# Fitting a minibinder to an actinomycete nucleotidyltransferase domain

Our target was a nucleotidyltransferase domain-containing protein from Actinomycetes. The site spanned helices and neighboring strands and loops, with aromatic and aliphatic side chains set among several glutamates.

The target sequence: MDIFQAVRTLSLPPGQYVVFGSGPLAAHGIRETADVDLFVTTELYQSLKRAGWAEKTQVGGSSCLSIGVYEAYDTWRSGEHFLVPEELIAAAEMINGVPFAPLEYVLSWKKALGRPKDLVDVKLIERHHSCGE

The starting minibinder, 84 residues long: QHRELVSGLSPEERRALNRALFAAYAGGLYKVYHRLRRGADPEELRERMLRLLRERSERAARAFERVWDRMARAAEEARRRRQQ

The two are predicted to dock like this:
Amino acid sequence: MDIFQAVRTLSLPPGQYVVFGSGPLAAHGIRETADVDLFVTTELYQSLKRAGWAEKTQVGGSSCLSIGVYEAYDTWRSGEHFLVPEELIAAAEMINGVPFAPLEYVLSWKKALGRPKDLVDVKLIERHHSCGE
Amino acid sequence: QHRELVSGLSPEERRALNRALFAAYAGGLYKVYHRLRRGADPEELRERMLRLLRERSERAARAFERVWDRMARAAEEARRRRQQ
């Protein structure tokens, strides 16, 4: 998918969200992504819920909102892993007009989370950095 | 909440601290605060975090030192209120 157009289509308020998960890999040309994971302020979370995004419970008890290929989180918690949107949004890097979490944040997170699919992405990111790309 | 923990840091200090924590700990200052609220030993956690931060950024380590007492007191107060 075109990650930039997919996010721009949502017309989200500036400063209230950041693309995380695999989206930053797609923005850097490392691999494509089939979905769009967003961290959003609590205010935006409630607005999306009122707009009809479906709320569901993730493994580990965190909630998220979902519509089509999009998921939105205002907190992620699983074991000792803990993310809040304020810290990710504050670190956002603009790429083609879209705010992405720094690739280094995604790398550290995927290493710590350690699912098999995350470790594949860790290798892709590390190869990208060592080749100067 | 998070704003209160970092009040008194410049934007540059906040960015340096946030980046160094994510690199070293896969989470920001609120994760450290959360560990303290759950009963982590303050002296051991402080020492560990400063060791990790100094390896990456002296600016981040200094910023962490500047917010530590406020964060630790806030976490301890929150723990005590929950027990009442």

Every structure and binding outcome here came from computational prediction, and none was measured.

Let's get our bearings. The binder's first helix reached target Glu87, its second lay against target Tyr105, and its third ran from target Glu87 past Val84 and Phe82. A script made each design by substituting one residue in the incumbent, the best design up to that point.

## Design 1: F22I

We began in the binder's second helix, where Phe22 rested against target Leu83, Leu88 and Tyr105, its backbone hydrogen-bonded to Ser108. Isoleucine here made a far poorer predicted binder. No reliable pose emerged, perhaps because a short, branched side chain could not fill the space left by the ring.

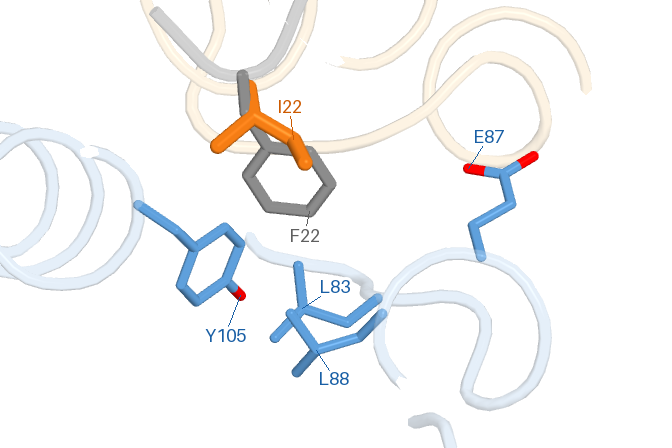
F22I, with the old side chain in gray, the new one in orange, and target Leu83, Glu87, Leu88 and Tyr105 in blue. Here and below, any dashes link polar atoms that lie close in one sampled model; a bond that most other predictions lack is treated as absent in the text.

## Design 2: N18Q

A turn earlier, binder Asn18 hydrogen-bonded to the backbone of target Glu87 and to Tyr105, which it also leaned on. With glutamine, the design was a much poorer predicted binder and could not be placed with confidence. The extra methylene probably carried the amide past its partners.

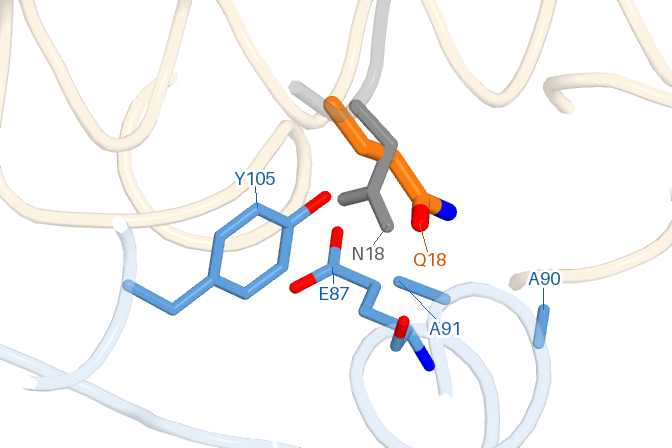
N18Q beside target Glu87, Ala91 and Tyr105.

## Design 3: F22H

Next, histidine replaced the binder's Phe22 among target Leu83, Leu88 and Tyr105. This was a poorer predicted binder. His22 kept the Tyr105 and Ser108 contacts and hydrogen-bonded to target Glu87, but lost both leucines. Elsewhere, binder Ala23 gained a backbone hydrogen bond to target Ser108, and binder Arg35 a salt bridge to Glu80. Apparently these polar gains did not repay the lost hydrophobic packing.

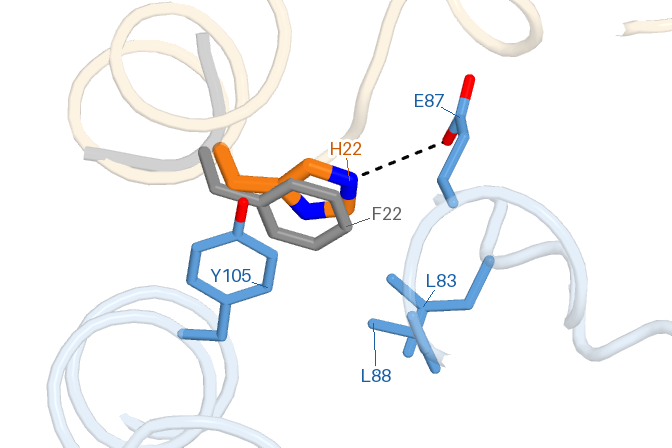
F22H among target Leu83, Glu87, Leu88 and Tyr105.

## Design 4: A26Y

In the loop after the second helix, binder Ala26 grazed target Leu83, Ser108, Trp109 and Ala112. Substituting tyrosine gave a far poorer predicted binder, with no dependable pose. Those light contacts may have marked a space too narrow for a ring.

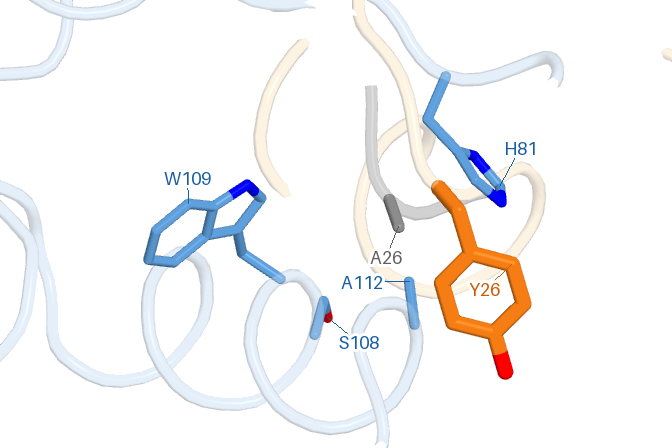
A26Y near target Ser108, Trp109 and Ala112.

## Design 5: F22Y

Tyrosine added a hydroxyl to binder Phe22, the ring lying against target Leu83, Leu88 and Tyr105. The result was a much poorer predicted binder. Tyr22 retained that packing and hydrogen-bonded to target Glu87, but its backbone bond to Ser108 disappeared. Accommodating the hydroxyl may have shifted the helix.

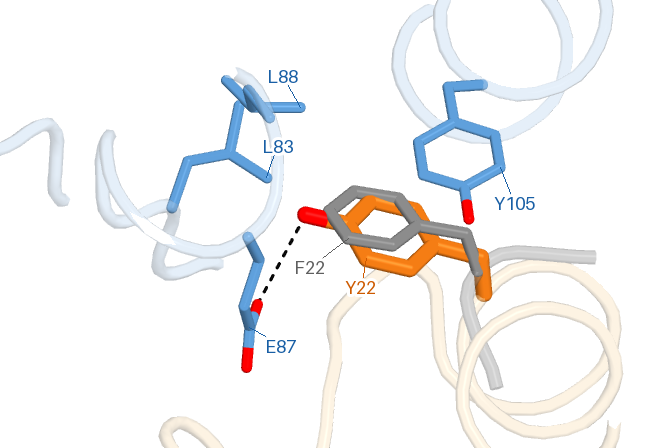
F22Y with target Leu83, Glu87, Leu88 and Tyr105.

## Design 6: H34Q

Over in the third helix, binder His34 lay against target Phe82. Glutamine in its place produced a far poorer predicted binder. The pose was uncertain, but a flexible, polar amide plausibly made a worse partner for the phenyl ring.

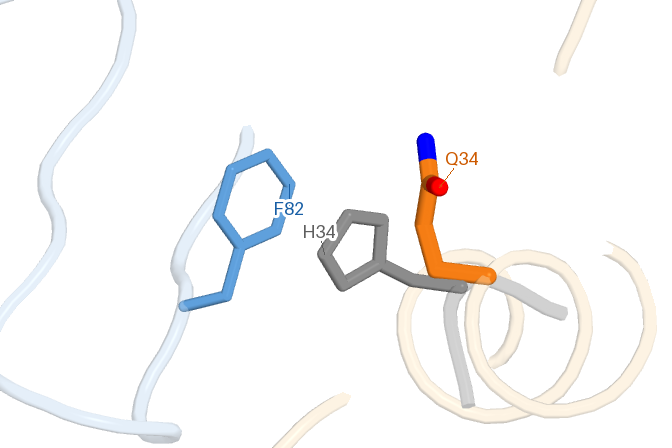
H34Q next to target Phe82.

## Design 7: L29Y

At the start of that helix, binder Leu29 hydrogen-bonded through its backbone to target Glu87. The tyrosine variant was a much poorer predicted binder. Tyr29 kept the bond and pressed against Glu87, while binder His2 lost its contacts there and Asn18 lost its bond to that residue's backbone. Binder Arg35 paired with target Glu80, but binder Arg38 approached the like-charged target Arg77. The ring seems to have disturbed the network around Glu87.

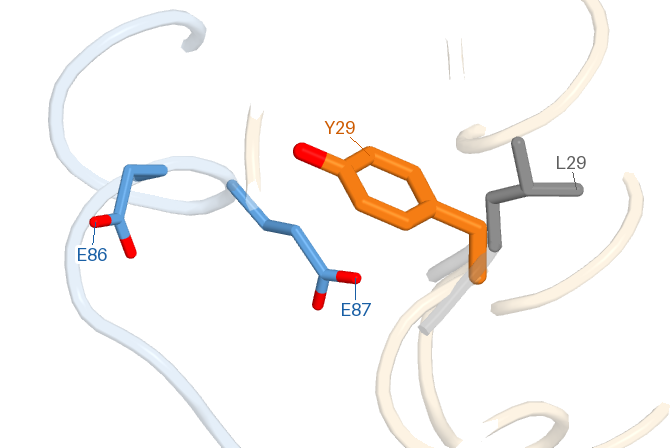
L29Y beside target Glu86 and Glu87.

## Design 8: H2L

From the first helix, binder His2 both touched and hydrogen-bonded to target Glu87. Changing it to leucine left a far poorer predicted binder, without a trustworthy pose. A hydrocarbon side chain cannot donate a hydrogen bond to a carboxylate, which may explain the loss.

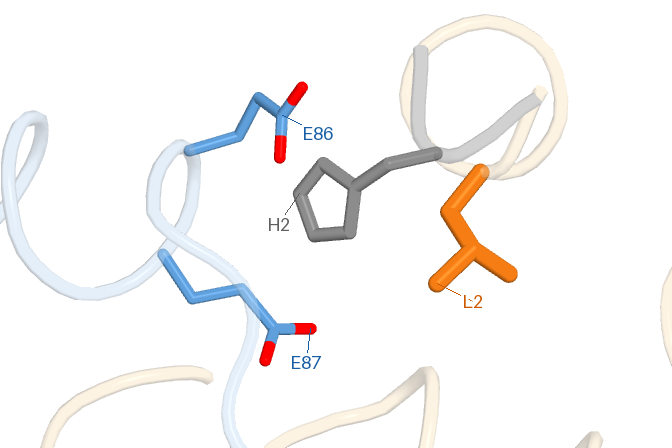
H2L laid onto the earlier design's pose, with target Glu86 and Glu87.

## Design 9: F22V

Valine now stood in for binder Phe22, the partner of target Leu83, Leu88 and Tyr105. It made a much poorer predicted binder, and its placement was unresolved. Like isoleucine, valine branches near the backbone, and it probably lacked the reach to span this patch.

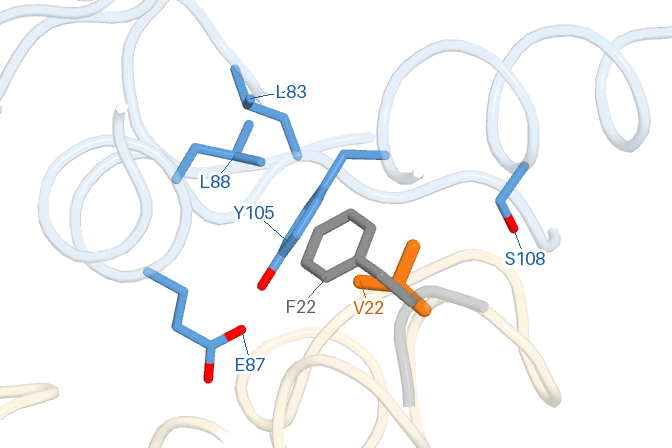
F22V among target Leu83, Leu88, Tyr105 and Ser108.

## Design 10: N18D

Binder Asn18, which bridged target Tyr105 and the Glu87 backbone, became the similarly shaped aspartate. This design was a poorer predicted binder. Asp18 only brushed Tyr105, and binder His2 lost its hydrogen bond to Glu87. Aspartate lacks the amide's donor group, so, taken with glutamine, it suggested a need for a donor at asparagine's length.

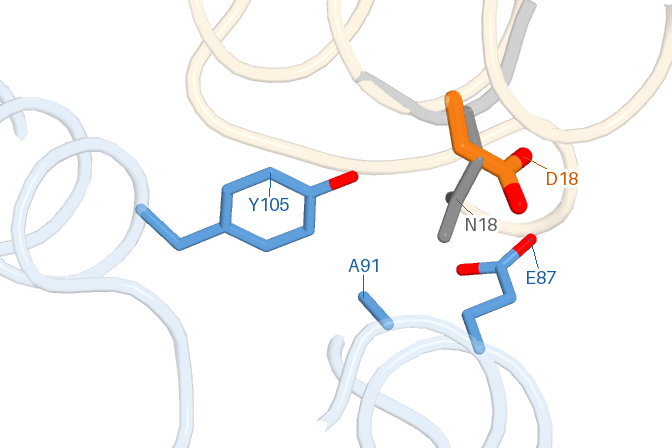
N18D near target Glu87, Ala91 and Tyr105.

## Design 11: K31I

Binder Lys31, in the third helix, made only glancing contact with target Glu80 and Phe82. Isoleucine there yielded a far poorer predicted binder, with no reliable pose. Such light contacts did not explain so large an effect.

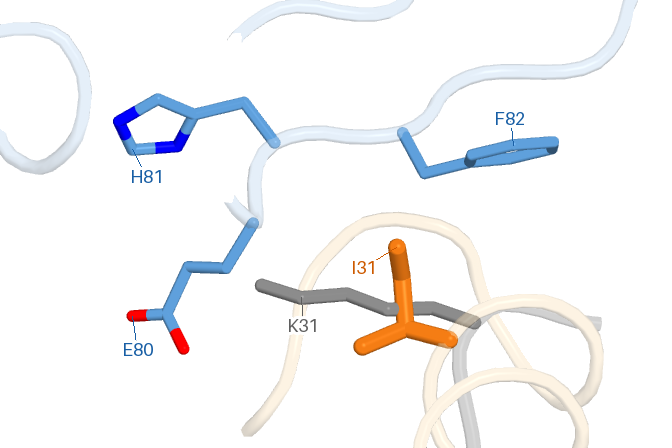
K31I laid onto the earlier design's pose, with target Glu80, His81 and Phe82.

## Design 12: F22L

What about leucine for binder Phe22, against target Leu83, Leu88 and Tyr105? It gave a much poorer predicted binder that could not be confidently positioned. Leucine is hydrophobic and comfortable in helices, so the likelier missing ingredient was the broad, flat ring.

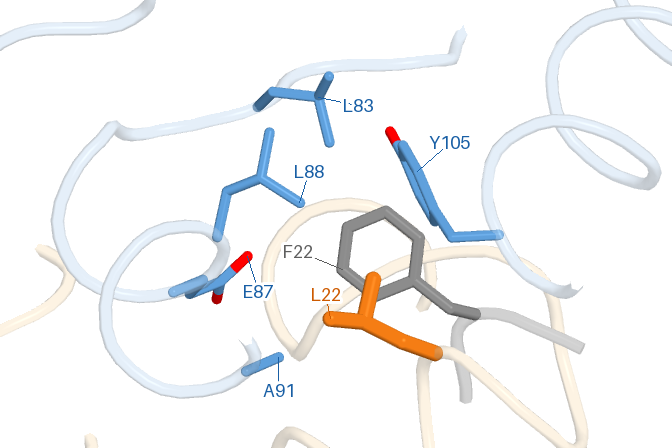
F22L with target Leu83, Leu88, Ala91 and Tyr105.

## Design 13: A23V

Next door in the second helix, binder Ala23 skimmed target Ser108. With valine, the design was a better predicted binder, and it replaced the starting sequence as the incumbent.

Val23 nestled against target Glu104 and made a backbone hydrogen bond to Ser108. Binder Arg19 also reached Glu104, and the backbone of binder Ala26 bonded to Ser108, although binder Asn18 stopped packing against Tyr105. Remember that glutamate has a nonpolar stem beneath its charge. Valine's methyl groups probably used that surface and helped seat the end of the helix.

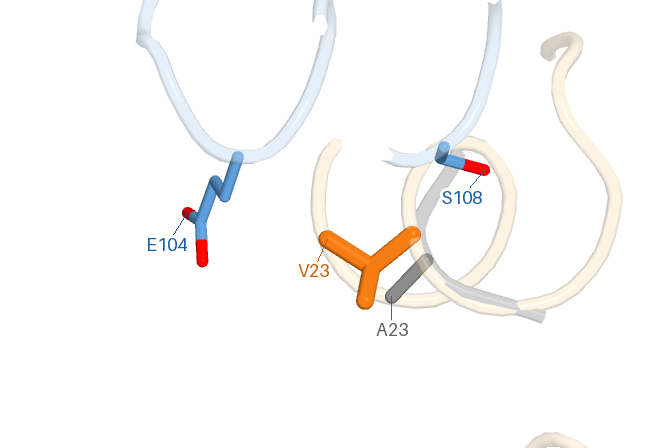
A23V beside target Glu104 and Ser108.

## Design 14: A26K

With A23V carried forward, binder Ala26 rested on target Trp109 and bonded through its backbone to Ser108. Lysine at this loop position made a far poorer predicted binder, leaving the pose in doubt. Since lysine and tyrosine differ so much in chemistry, their shared problem was probably size.

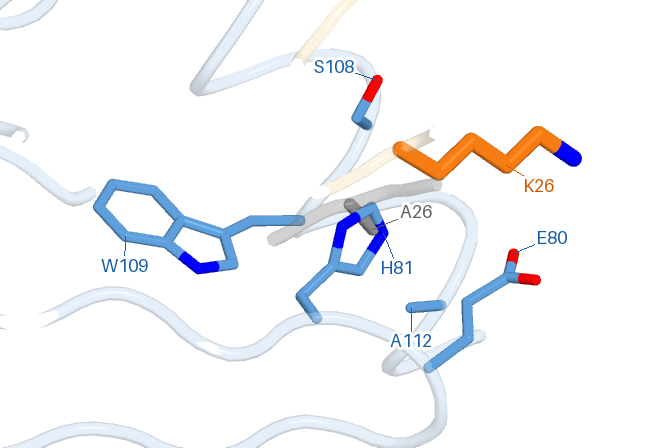
A26K near target Glu80, Ser108, Trp109 and Ala112.

## Design 15: K31R

Arginine preserved the charge of binder Lys31, which lightly touched target Glu80 and Phe82. The design was a much poorer predicted binder than the incumbent, and no convincing pose appeared. Positive charge alone was apparently insufficient, though again the contacts offered no explanation.

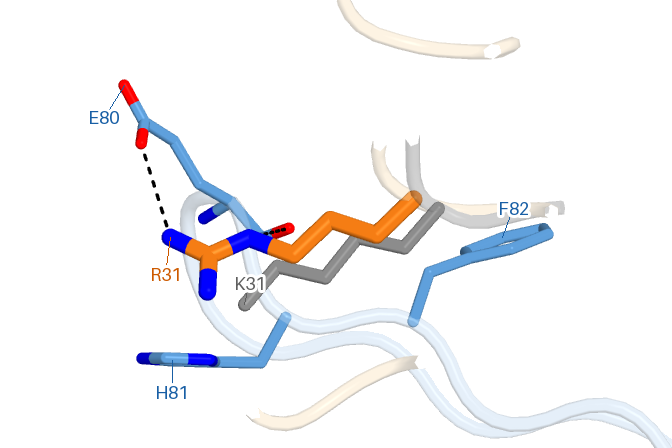
K31R with target Glu80, His81 and Phe82.

## Design 16: L29Y

Binder Leu29, its backbone still bonded to target Glu87, became tyrosine again, now alongside Val23. A poorer predicted binder resulted. Tyr29 scarcely met Glu87, and the binder lost His2's packing with Glu87, Asn18's hydrogen bond to Tyr105 and Arg19's contact with Glu104. In both backgrounds, the ring appeared to unsettle neighboring interactions.

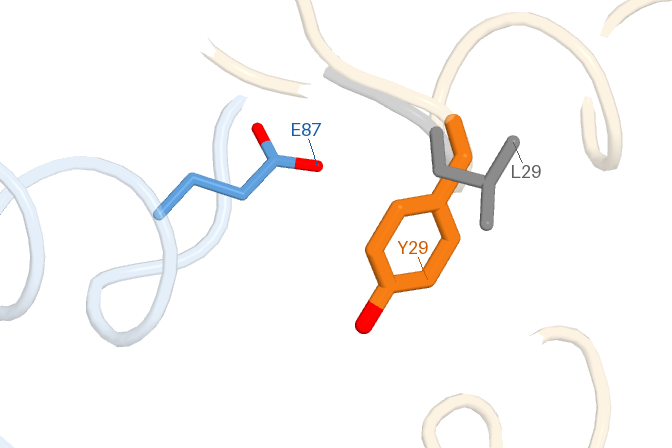
L29Y next to target Glu87.

## Design 17: H34M

Methionine replaced binder His34, the third-helix residue lying against target Phe82. This substitution made a better predicted binder, so the incumbent now carried A23V+H34M.

Met34 maintained the Phe82 contact. Binder Tyr30 gained a hydrogen bond to target Arg77 and packing with Leu83, while binder Ala26 settled against Ser108. Methionine and glutamine have similar reach, so their opposite outcomes pointed to polarity: a pliable, nonpolar thioether probably suited the aromatic surface and let the helix sit more snugly.

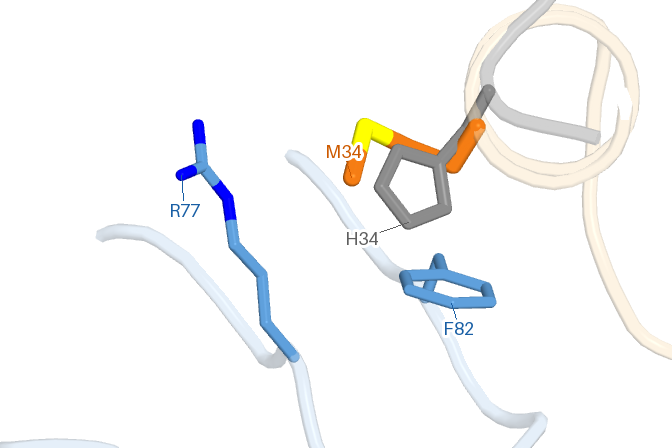
H34M with target Arg77 and Phe82.

## Design 18: Y30K

In that incumbent, binder Tyr30 lay across target Phe82, Leu83 and Val84, hydrogen-bonding to Arg77 and, through its backbone, to Glu87. Exchanging it for lysine gave a far poorer predicted binder. Lys30 kept the Phe82, Val84 and Glu87 contacts but lost Leu83 and Arg77. Binder Phe22 picked up Glu87, while Ala26 stopped packing against Ser108. A slender chain likely covered less surface, and its positive charge may have been unwelcome near Arg77.

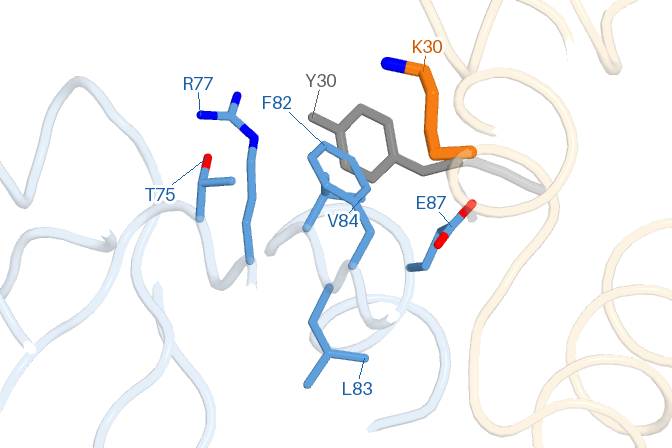
Y30K among target Arg77, Phe82, Leu83, Val84 and Glu87.

## Design 19: F22I

Isoleucine was tried for binder Phe22 in the A23V+H34M background, where the ring still met target Leu83, Leu88 and Tyr105. The design was a much poorer predicted binder, with no credible pose. The gains elsewhere apparently could not compensate for removing the ring.

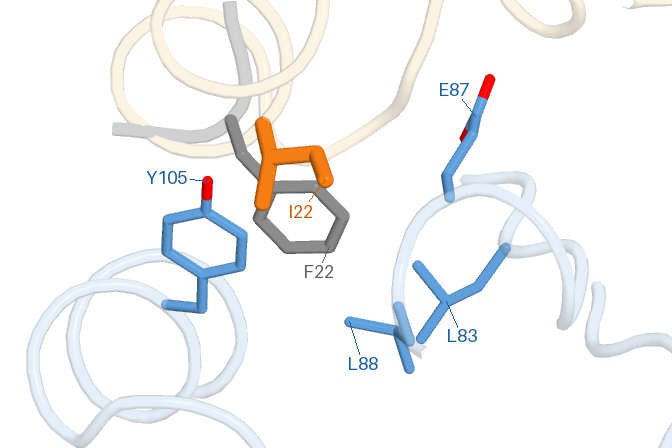
F22I beside target Leu83, Glu87, Leu88 and Tyr105.

## A23V+H34M

The best design overall carried A23V+H34M. It was a far better predicted binder than the start, and its interface was modelled with confidence.

Its sequence: QHRELVSGLSPEERRALNRALFVAYAGGLYKVYMRLRRGADPEELRERMLRLLRERSERAARAFERVWDRMARAAEEARRRRQQ

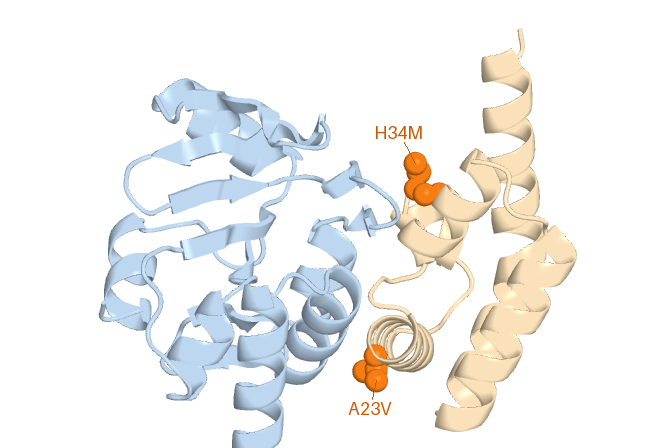
The whole final complex, with the target in pale blue, the binder in pale orange and the A23V+H34M side chains as orange spheres.

So what did this target want? At the center, the predictions favored phenylalanine at binder position 22, against target Leu83, Leu88 and Tyr105, and tyrosine at 30, spanning target Phe82 to Val84 and reaching Arg77. On either side, they favored moderately sized nonpolar residues: valine at 23 against target Glu104, and methionine at 34 against Phe82.

Target Glu87 organized the polar contacts, engaging binder His2, Asn18 and the backbone of Gly28 through Tyr30. The predictions preferred histidine at 2 and the short amide at 18, along with alanine at 26 and lysine at 31. In the final model, binder Lys31 and Arg38 also lay against target Phe82, and binder Arg19 and Arg35 formed salt bridges with target Glu104 and Glu80, respectively, though no substitution tested those arginines.

As for what to avoid in the binder, the predictions disfavored aliphatic side chains or more polar rings at 22, bulk at 26, tyrosine at 29, lysine at 30, glutamine at 34, and substitutions that disturbed the hydrogen bonds around target Glu87.